The binder covers a largely helical surface of an acyl carrier protein from Paenibacillus, where hydrophobic side chains lie beside polar and charged ones. It is a nanobody of 123 residues, numbered sequentially rather than by antibody convention. All structures and changes in binding described here come from computer prediction, not laboratory measurement.

Target sequence: MEHSEAAVLIRGFIGKHLVVFDDDATFTDEDHIFQMGFVNSLFAMEMVGFVEREFGITVEGDDLDIANFSSVRNILRFVEQKRTVM

Starting nanobody: QVQLVESGGGLVQAGGSLRLSCTASGRTDSIDIMAWFRQAPGKERDRVSAIEWSDGTTWYHDSVKGRFTISRDNAKNTVYLQMNSLKPEDTAVYYCAAFAIDPDRPTKFSIYWGQGTQVTVSS

Structure prediction before any mutation:
Amino acid sequence: MEHSEAAVLIRGFIGKHLVVFDDDATFTDEDHIFQMGFVNSLFAMEMVGFVEREFGITVEGDDLDIANFSSVRNILRFVEQKRTVM
Amino acid sequence: QVQLVESGGGLVQAGGSLRLSCTASGRTDSIDIMAWFRQAPGKERDRVSAIEWSDGTTWYHDSVKGRFTISRDNAKNTVYLQMNSLKPEDTAVYYCAAFAIDPDRPTKFSIYWGQGTQVTVSS
């Protein structure tokens, strides 16, 4: 599977949940969106639900680490890992 | 572990008011944010309001801003959602949620959900 389709969905979801309102609200796939202040803890709750629904994976207790959800790249890596073992 | 129990749902006429309560028990000292979500029939669960546990900073979805108020009672480990000027579109199951951060491992988090309380707004 090409990562490009998954990345587009993830970027779109992050874009809908930005907590900043200025034109500087851009990010790369490697940017740490929590440390940059672009999203908050409420977003983490939404992201877990989104990845389960969109990619058909189960997020388990050991997976609940900000490192798994901190950037587009990290979310892609996490999703691919979970989909491969399922 | 954190347990969440909601109450206060019911049937109300449009324009009416309800107050939802959510009481947290267990390891409540790790809670960072308490939030209300709702899920209407045939729709995805959506965020309604949130309150930061430490400083009381609040957030509201635009569709409820001005009508709903989230608050907390520190002594009771309870959050409230005061819902005024209710509309049929507010009909949903309302869920309390808690976001908790492990103080010893601050990248680790947990999300807890209540079982939900039905709110039905009739015209």
């Amino acid at each position: 599977m090409e990562h490009s389709e998954a990345a587009v969905l993830i970027r779109g979801f992050i874009g809908k949940h930005l907590v900043v309102f200025d034109d500087d609200a851009t990010f790369t796939d490697e940017d740490h969106i929590f440390q940059m202040g672009f999203v908050n803890s409420l977003f983490a709750m939404e992201m877990v639900g989104f990845v389960e629904r969109e990619f058909g994976i189960t997020v388990e207790g050991d997976d609940l680490d900000i490192a798994n959800f901190s950037s587009v790249r990290n979310i892609l890596r996490f999703v691919e890992q979970k989909r491969t073992v399922m | 572990q954190v347990q969440l129990v909601e109450s206060g749902g019911g049937l109300v006429q449009a324009g009416g008011s309800l107050r939802l309560s959510c009481t947290a028990s267990g390891r409540t000292d790790s809670i960072d944010i308490m939030a209300w979500f709702r899920q209407a029939p045939g729709k995805e669960r959506d965020r309604v309001s949130a309150i930061e546990w430490s400083d009381g900073t609040t957030w509201y979805h635009d569709s409820v801003k001005g009508r709903f108020t989230i608050s907390r009672d520190n002594a009771k480990n309870t959050v409230y959602l005061q819902m005024n000027s209710l509309k049929p579109e507010d009909t949903a199951v309302y869920y309390c949620a808690a976001f908790a951060i492990d103080p010893d491992r601050p990248t680790k988090f947990s999300i807890y959900w209540g079982q939900g309380t039905q709110v039905t707004v009739s015209s």

On the target, Leu42, Ala44, Met45 and Val48 form a hydrophobic stretch of helix, with Ser41 and Glu46 alongside. Next to it, the loop residues Leu64 and Asp65 lead into Ile66 and Phe69. The nanobody meets this surface with its framework and its three binding loops, CDR1, CDR2 and CDR3. Each round makes one mutation in the template, the best design so far, and compares the two.

## Round 1: Phe109→Leu

The CDR3 mutation Phe109→Leu is predicted to impair binding. Phenylalanine lies against the target's Ala44, Val48, Leu64, Asp65, Ile66 and Phe69, and its backbone forms a hydrogen bond with that of Leu64. The leucine variant cannot be placed reliably on the target. Leucine is hydrophobic too, but probably lacks the breadth to cover this patch.

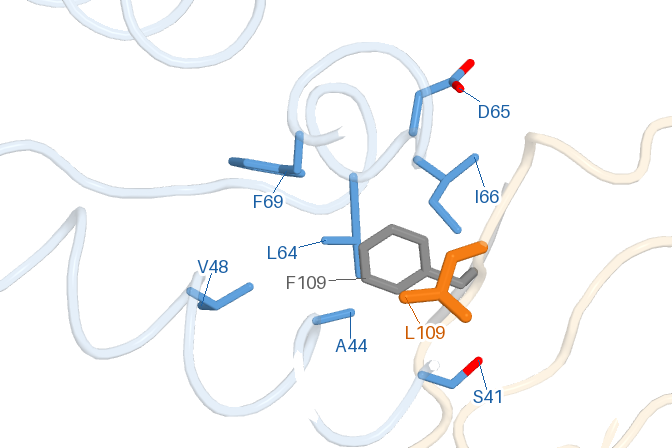
Phe109→Leu beside target Ala44, Val48, Leu64, Ile66 and Phe69, with the old side chain gray, the new one orange and target residues blue. Each close-up shows one of several predicted models, with close polar atoms joined by dashes; some don't hold up in repeat predictions, and the text doesn't count them.

## Round 2: Phe109→Met

Phe109→Met also scores below the template, and its binding geometry is uncertain. Methionine is long and flexible, which often helps it adapt to a pocket. Here that seems a poor substitute for a rigid, flat ring between the target's Val48 and Phe69.

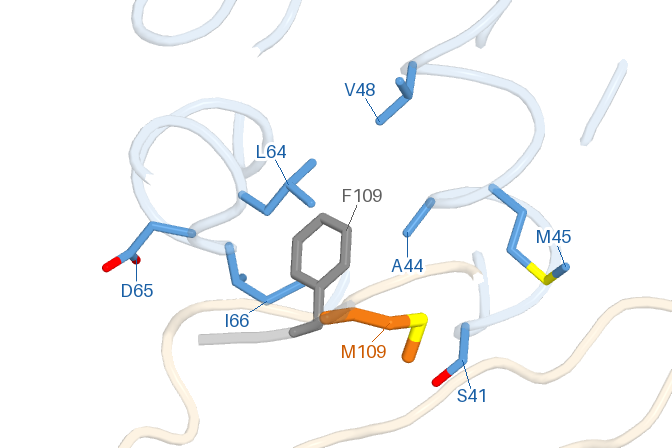
Phe109→Met, laid onto the template's pose, near target Ala44, Met45, Val48, Leu64 and Ile66.

## Round 3: Phe99→Trp

Elsewhere in CDR3, Phe99→Trp underperforms in silico. The original ring rests on the target's Ser41, Ala44 and Met45, whereas the variant yields no dependable complex. Tryptophan preserves aromatic character, so its extra bulk against the helix is a plausible cause.

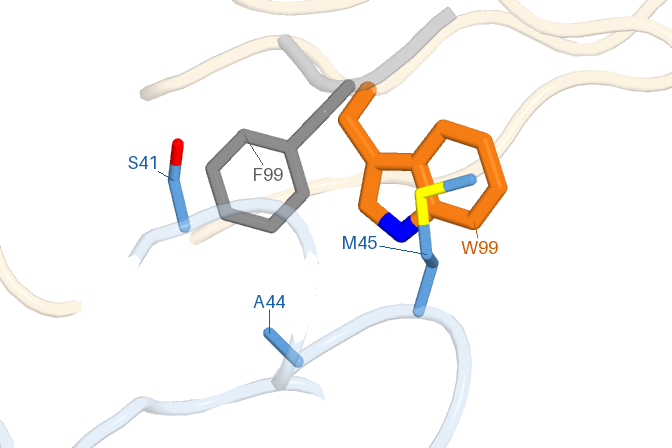
Phe99→Trp beside target Ser41, Ala44 and Met45.

## Round 4: Ala97→Asp

With Ala97→Asp, at the base of CDR3, binding is predicted to weaken. Alanine only grazes the target's Met45, yet replacing it leaves the complex poorly defined. Aspartate may crowd a tight space, and it would also bring a charge next to a nonpolar side chain.

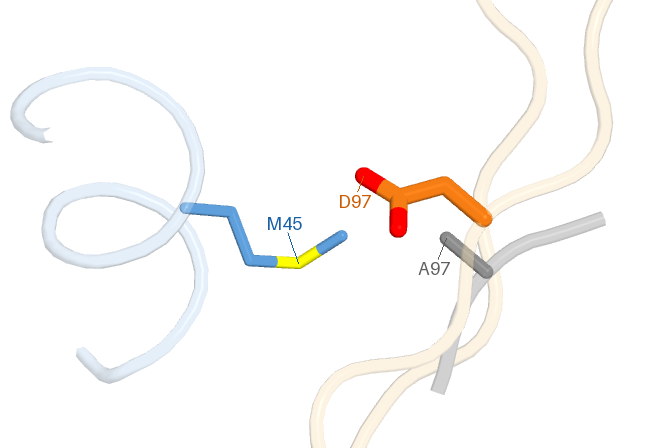
Ala97→Asp beside target Met45.

## Round 5: Phe109→Lys

Phe109→Lys underperforms the template in silico, with no trustworthy placement on the target. Like leucine and methionine, lysine lacks the ring that appears to suit the patch around the target's Val48, Ile66 and Phe69. Its charged tip would also be costly to bury there.

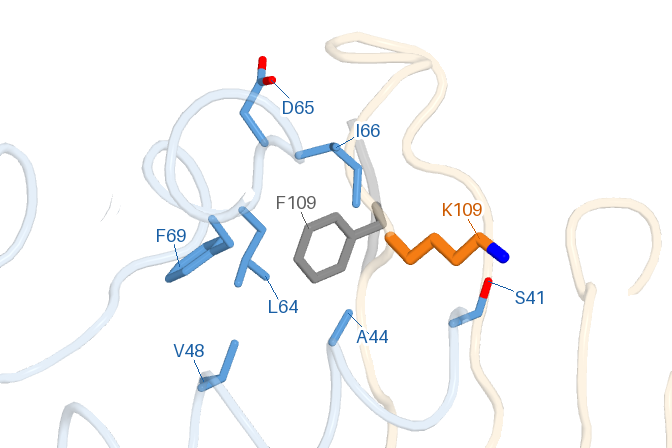
Phe109→Lys, laid onto the template's pose, near target Ala44, Val48, Leu64, Ile66 and Phe69.

## Round 6: Ala97→Trp

Ala97→Trp scores below the template. In place of alanine's marginal contact with the target's Met45, the prediction offers no settled arrangement. Since an acidic side chain and a large aromatic one both fare worse, limited room is the simplest inference.

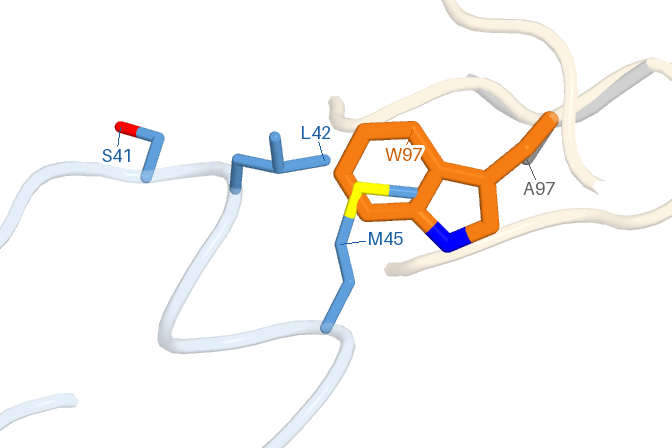
Ala97→Trp, laid onto the template's pose, near target Ser41, Leu42 and Met45.

## Round 7: Ile33→Leu

In CDR1, Ile33→Leu is predicted to improve binding. Both isomers sit against the target's Ser41, so the contacts do not explain the gain. Moving the side chain's branch point away from the backbone may allow an easier fit. Leu33 joins the template.

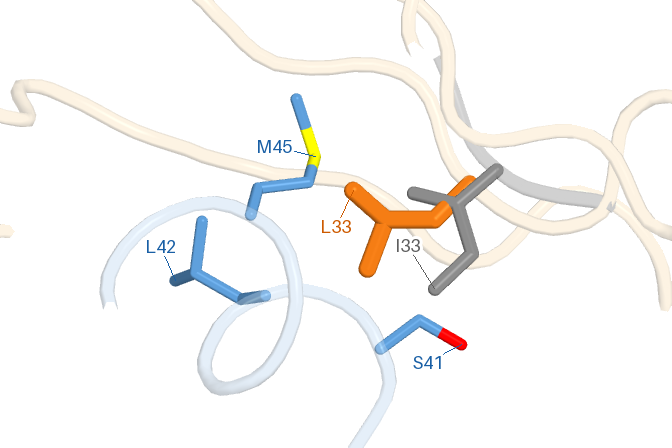
Ile33→Leu beside target Ser41, Leu42 and Met45.

## Round 8: Thr107→Leu

The CDR3 mutation Thr107→Leu scores far below the new template. Threonine makes a hydrogen bond to the target's Asp65, while its backbone pairs with that of Ile66. The leucine variant has no convincing bound structure. Replacing a small hydroxyl side chain with a bulkier hydrocarbon probably deprives Asp65 of a partner and may disturb the backbone pairing.

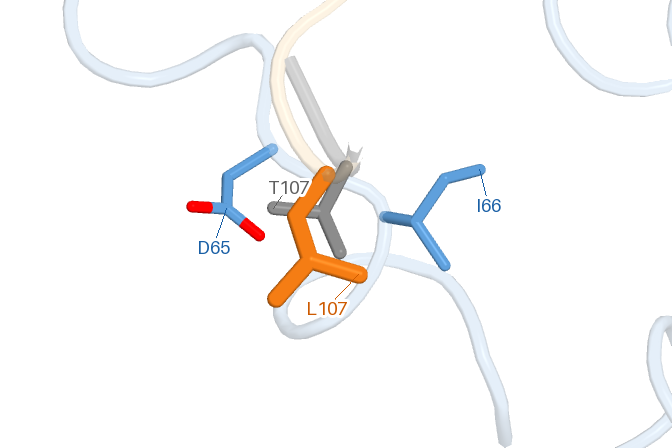
Thr107→Leu beside target Asp65 and Ile66.

## Round 9: Glu52→Phe

Glu52→Phe, in CDR2, outperforms the template in silico. Glutamate has no consistent contact with the target, whereas phenylalanine lies against the target's Asn40. A flat ring can stack on an amide group, which may account for the gain, even though the nanobody's Leu33 loses contact with the target's Ser41. Phe52 is carried forward.

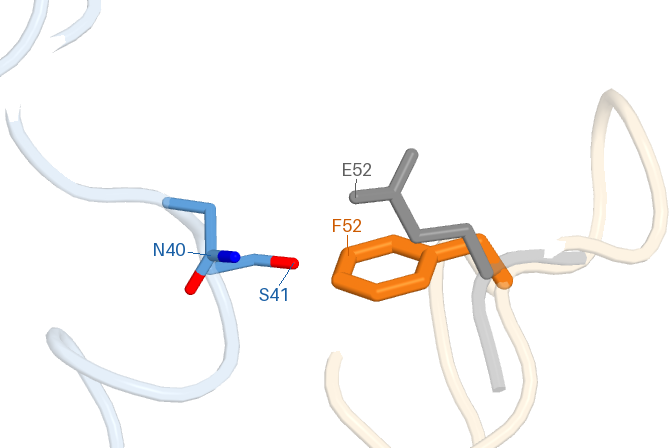
Glu52→Phe beside target Asn40 and Ser41.

## Round 10: Trp59→Thr

Binding is predicted to improve with Trp59→Thr, also in CDR2. Tryptophan presses on the target's Leu42, which threonine hardly reaches, but other contacts shift. The nanobody's Leu33 returns to the target's Ser41, and its Ala97 now rests on the target's Met45. The nanobody's Asp46 also no longer lies near the like-charged Glu46 of the target.

Removing the large ring may let the whole interface seat better. The template now carries Leu33, Phe52 and Thr59.

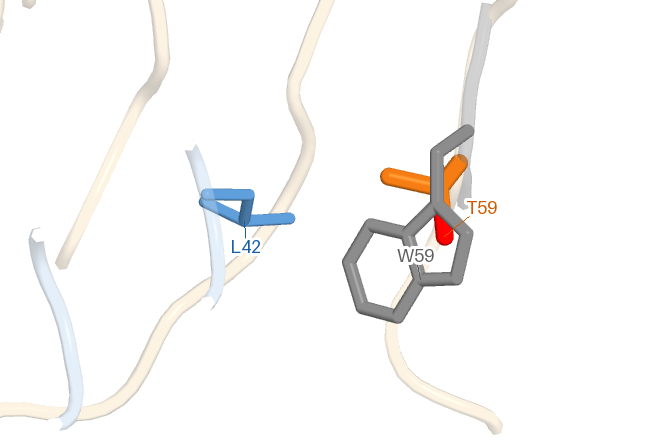
Trp59→Thr beside target Leu42.

## Round 11: Thr107→Ser

Thr107→Ser scores about level with the template. Serine keeps both the hydrogen bond to the target's Asp65 and the backbone pairing with Ile66. Together with the leucine result, this suggests that a small side chain with a hydroxyl matters, while threonine's methyl group adds little. The template retains Thr107.

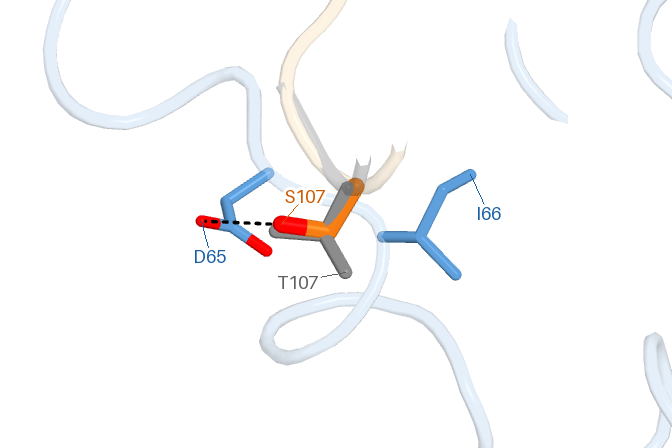
Thr107→Ser beside target Asp65 and Ile66.

## Round 12: Ala50→Tyr

Ala50→Tyr, in CDR2, is predicted to impair binding severely. Alanine touches only the target's Leu42. Tyrosine reaches Leu42, Met45 and Glu46, and adds a hydrogen bond to Glu46. These contacts look favorable and do not explain the loss. One possibility is that the ring is accommodated only by straining the surrounding fit.

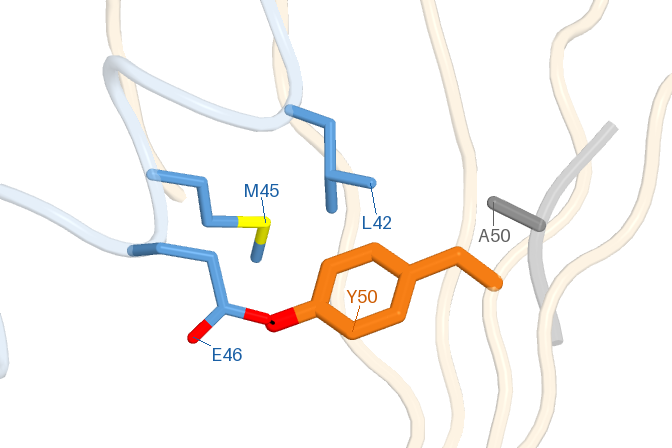
Ala50→Tyr beside target Leu42, Met45 and Glu46.

## Round 13: Phe99→Trp

Made in the current template, Phe99→Trp underperforms in silico by a wide margin. Phenylalanine still covers the target's Ser41, Ala44 and Met45, and tryptophan again leaves the complex uncertain. The intervening CDR1 and CDR2 mutations apparently make no room for a larger ring.

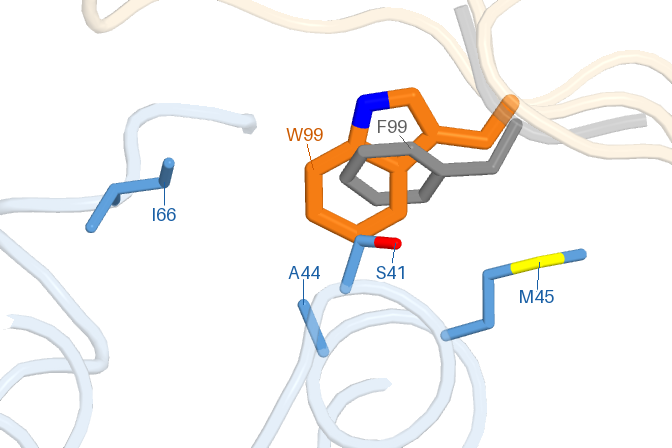
Phe99→Trp beside target Ser41, Ala44, Met45 and Ile66.

## Round 14: Phe52→Leu

Phe52→Leu scores well below the template. Leucine only brushes the target's Asn40, where phenylalanine makes firm contact, and the nanobody's Glu44 comes near the target's Glu54, a repulsive pairing. The earlier gain over glutamate therefore seems to depend on the ring's shape and reach, beyond simply removing a charge.

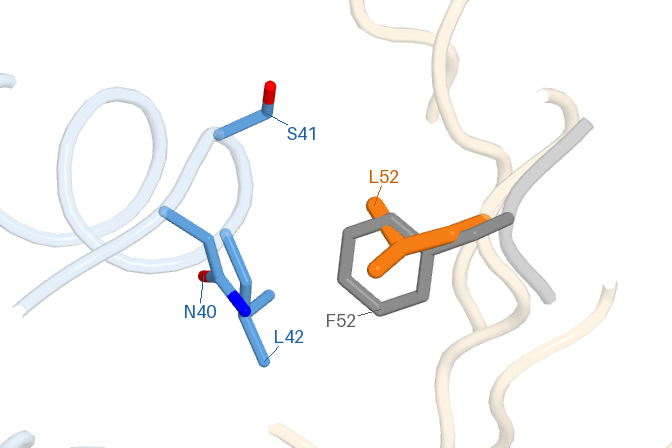
Phe52→Leu beside target Asn40, Ser41 and Leu42.

## Round 15: Lys108→Ser

In CDR3, Lys108→Ser is predicted to impair binding. Lysine makes a hydrogen bond to the backbone of the target's Asp62 and lies along Asp65. Serine loses that bond and makes only glancing contact with Leu64 and Asp65. This acidic part of the target probably favors a long, positively charged partner.

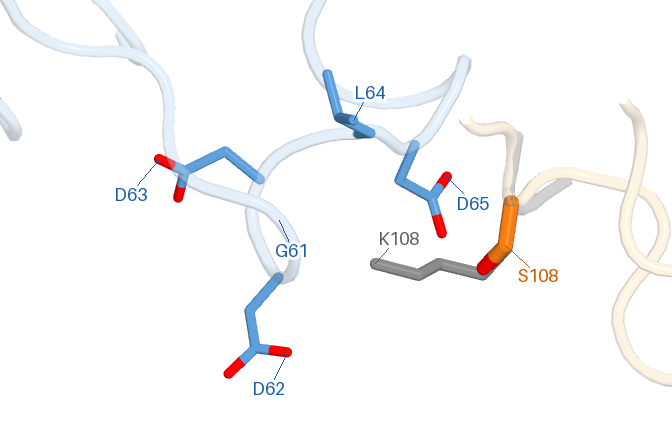
Lys108→Ser beside target Gly61, Asp62, Asp63, Leu64 and Asp65.

## Round 16: Lys108→Glu

A large loss of binding is predicted for Lys108→Glu. The hydrogen bond to the backbone of the target's Asp62 disappears, and the new carboxylate sits close to that of Asp65. Repulsion likely compounds the loss of lysine's contacts.

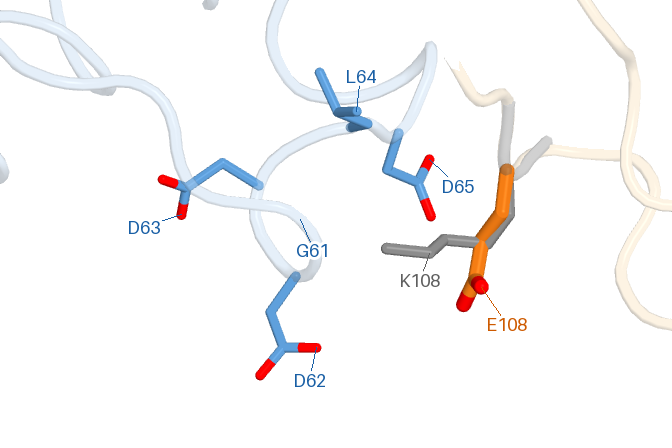
Lys108→Glu beside target Gly61, Asp62, Asp63, Leu64 and Asp65.

## Round 17: Lys108→Thr

Lys108→Thr underperforms markedly in silico. Like serine, threonine misses the backbone of the target's Asp62 and scarcely meets Leu64 and Asp65. The nanobody's Glu44 also approaches the target's Glu54, which may contribute to the larger drop. All the replacements tried here lack lysine's reach and positive charge, and Lys108 stays.

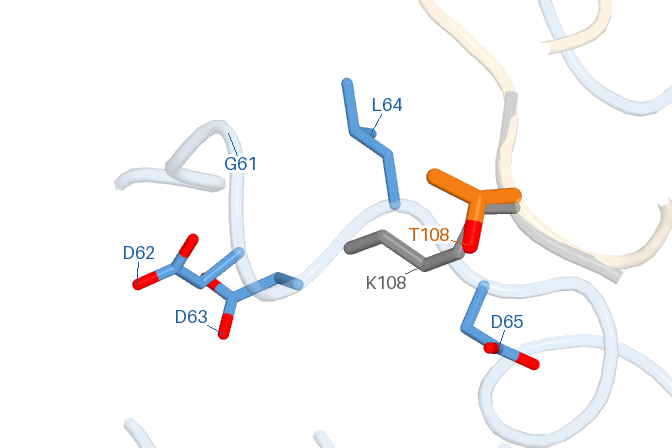
Lys108→Thr beside target Gly61, Asp62, Asp63, Leu64 and Asp65.

## The resulting design

The best design is the template from round 10, combining Ile33→Leu, Glu52→Phe and Trp59→Thr. It scores far above the starting nanobody, although its predicted interface is only moderately certain.

Final nanobody: QVQLVESGGGLVQAGGSLRLSCTASGRTDSIDLMAWFRQAPGKERDRVSAIFWSDGTTTYHDSVKGRFTISRDNAKNTVYLQMNSLKPEDTAVYYCAAFAIDPDRPTKFSIYWGQGTQVTVSS

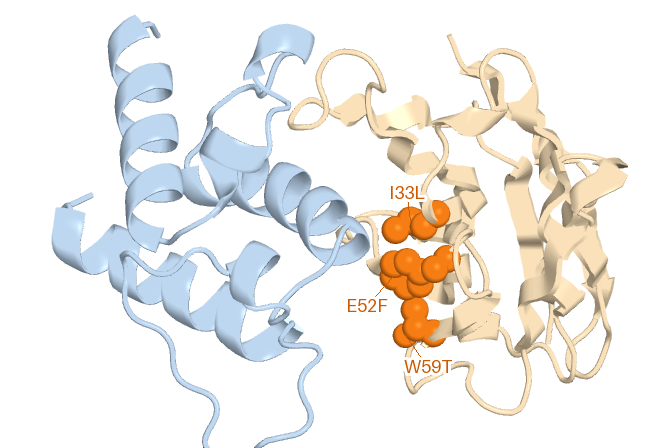
The final complex, with the target pale blue, the nanobody pale orange and the side chains that differ from the start as orange spheres.

## What the predictions favor

The predictions favor a CDR3 that matches the target in both shape and chemistry. Phenylalanine at 109 suits the patch around the target's Val48, Leu64, Ile66 and Phe69 better than leucine, methionine or lysine. Phenylalanine at 99 fits the target's Ser41, Ala44 and Met45, where tryptophan seems too large. Position 107 takes threonine or serine to bond with the target's Asp65, and 108 prefers lysine reaching the backbone of the target's Asp62.

Along the target's Asn40 to Met45, the preferred nanobody residues are leucine at 33, phenylalanine at 52, and small side chains: alanine at 50 and 97, and threonine at 59. The nanobody's Asp32, Phe37, Arg47 and Ile111 also make contacts, and its Glu44 forms a salt bridge with the target's Arg53, but these positions remain untested.

The changes to avoid, by these predictions, are added bulk at 50, 97, 99 or 107, loss of the ring at 52 or 109, and a short or acidic side chain at 108. Extra contacts alone are a poor guide, since this surface appears to reward side chains that fit without crowding.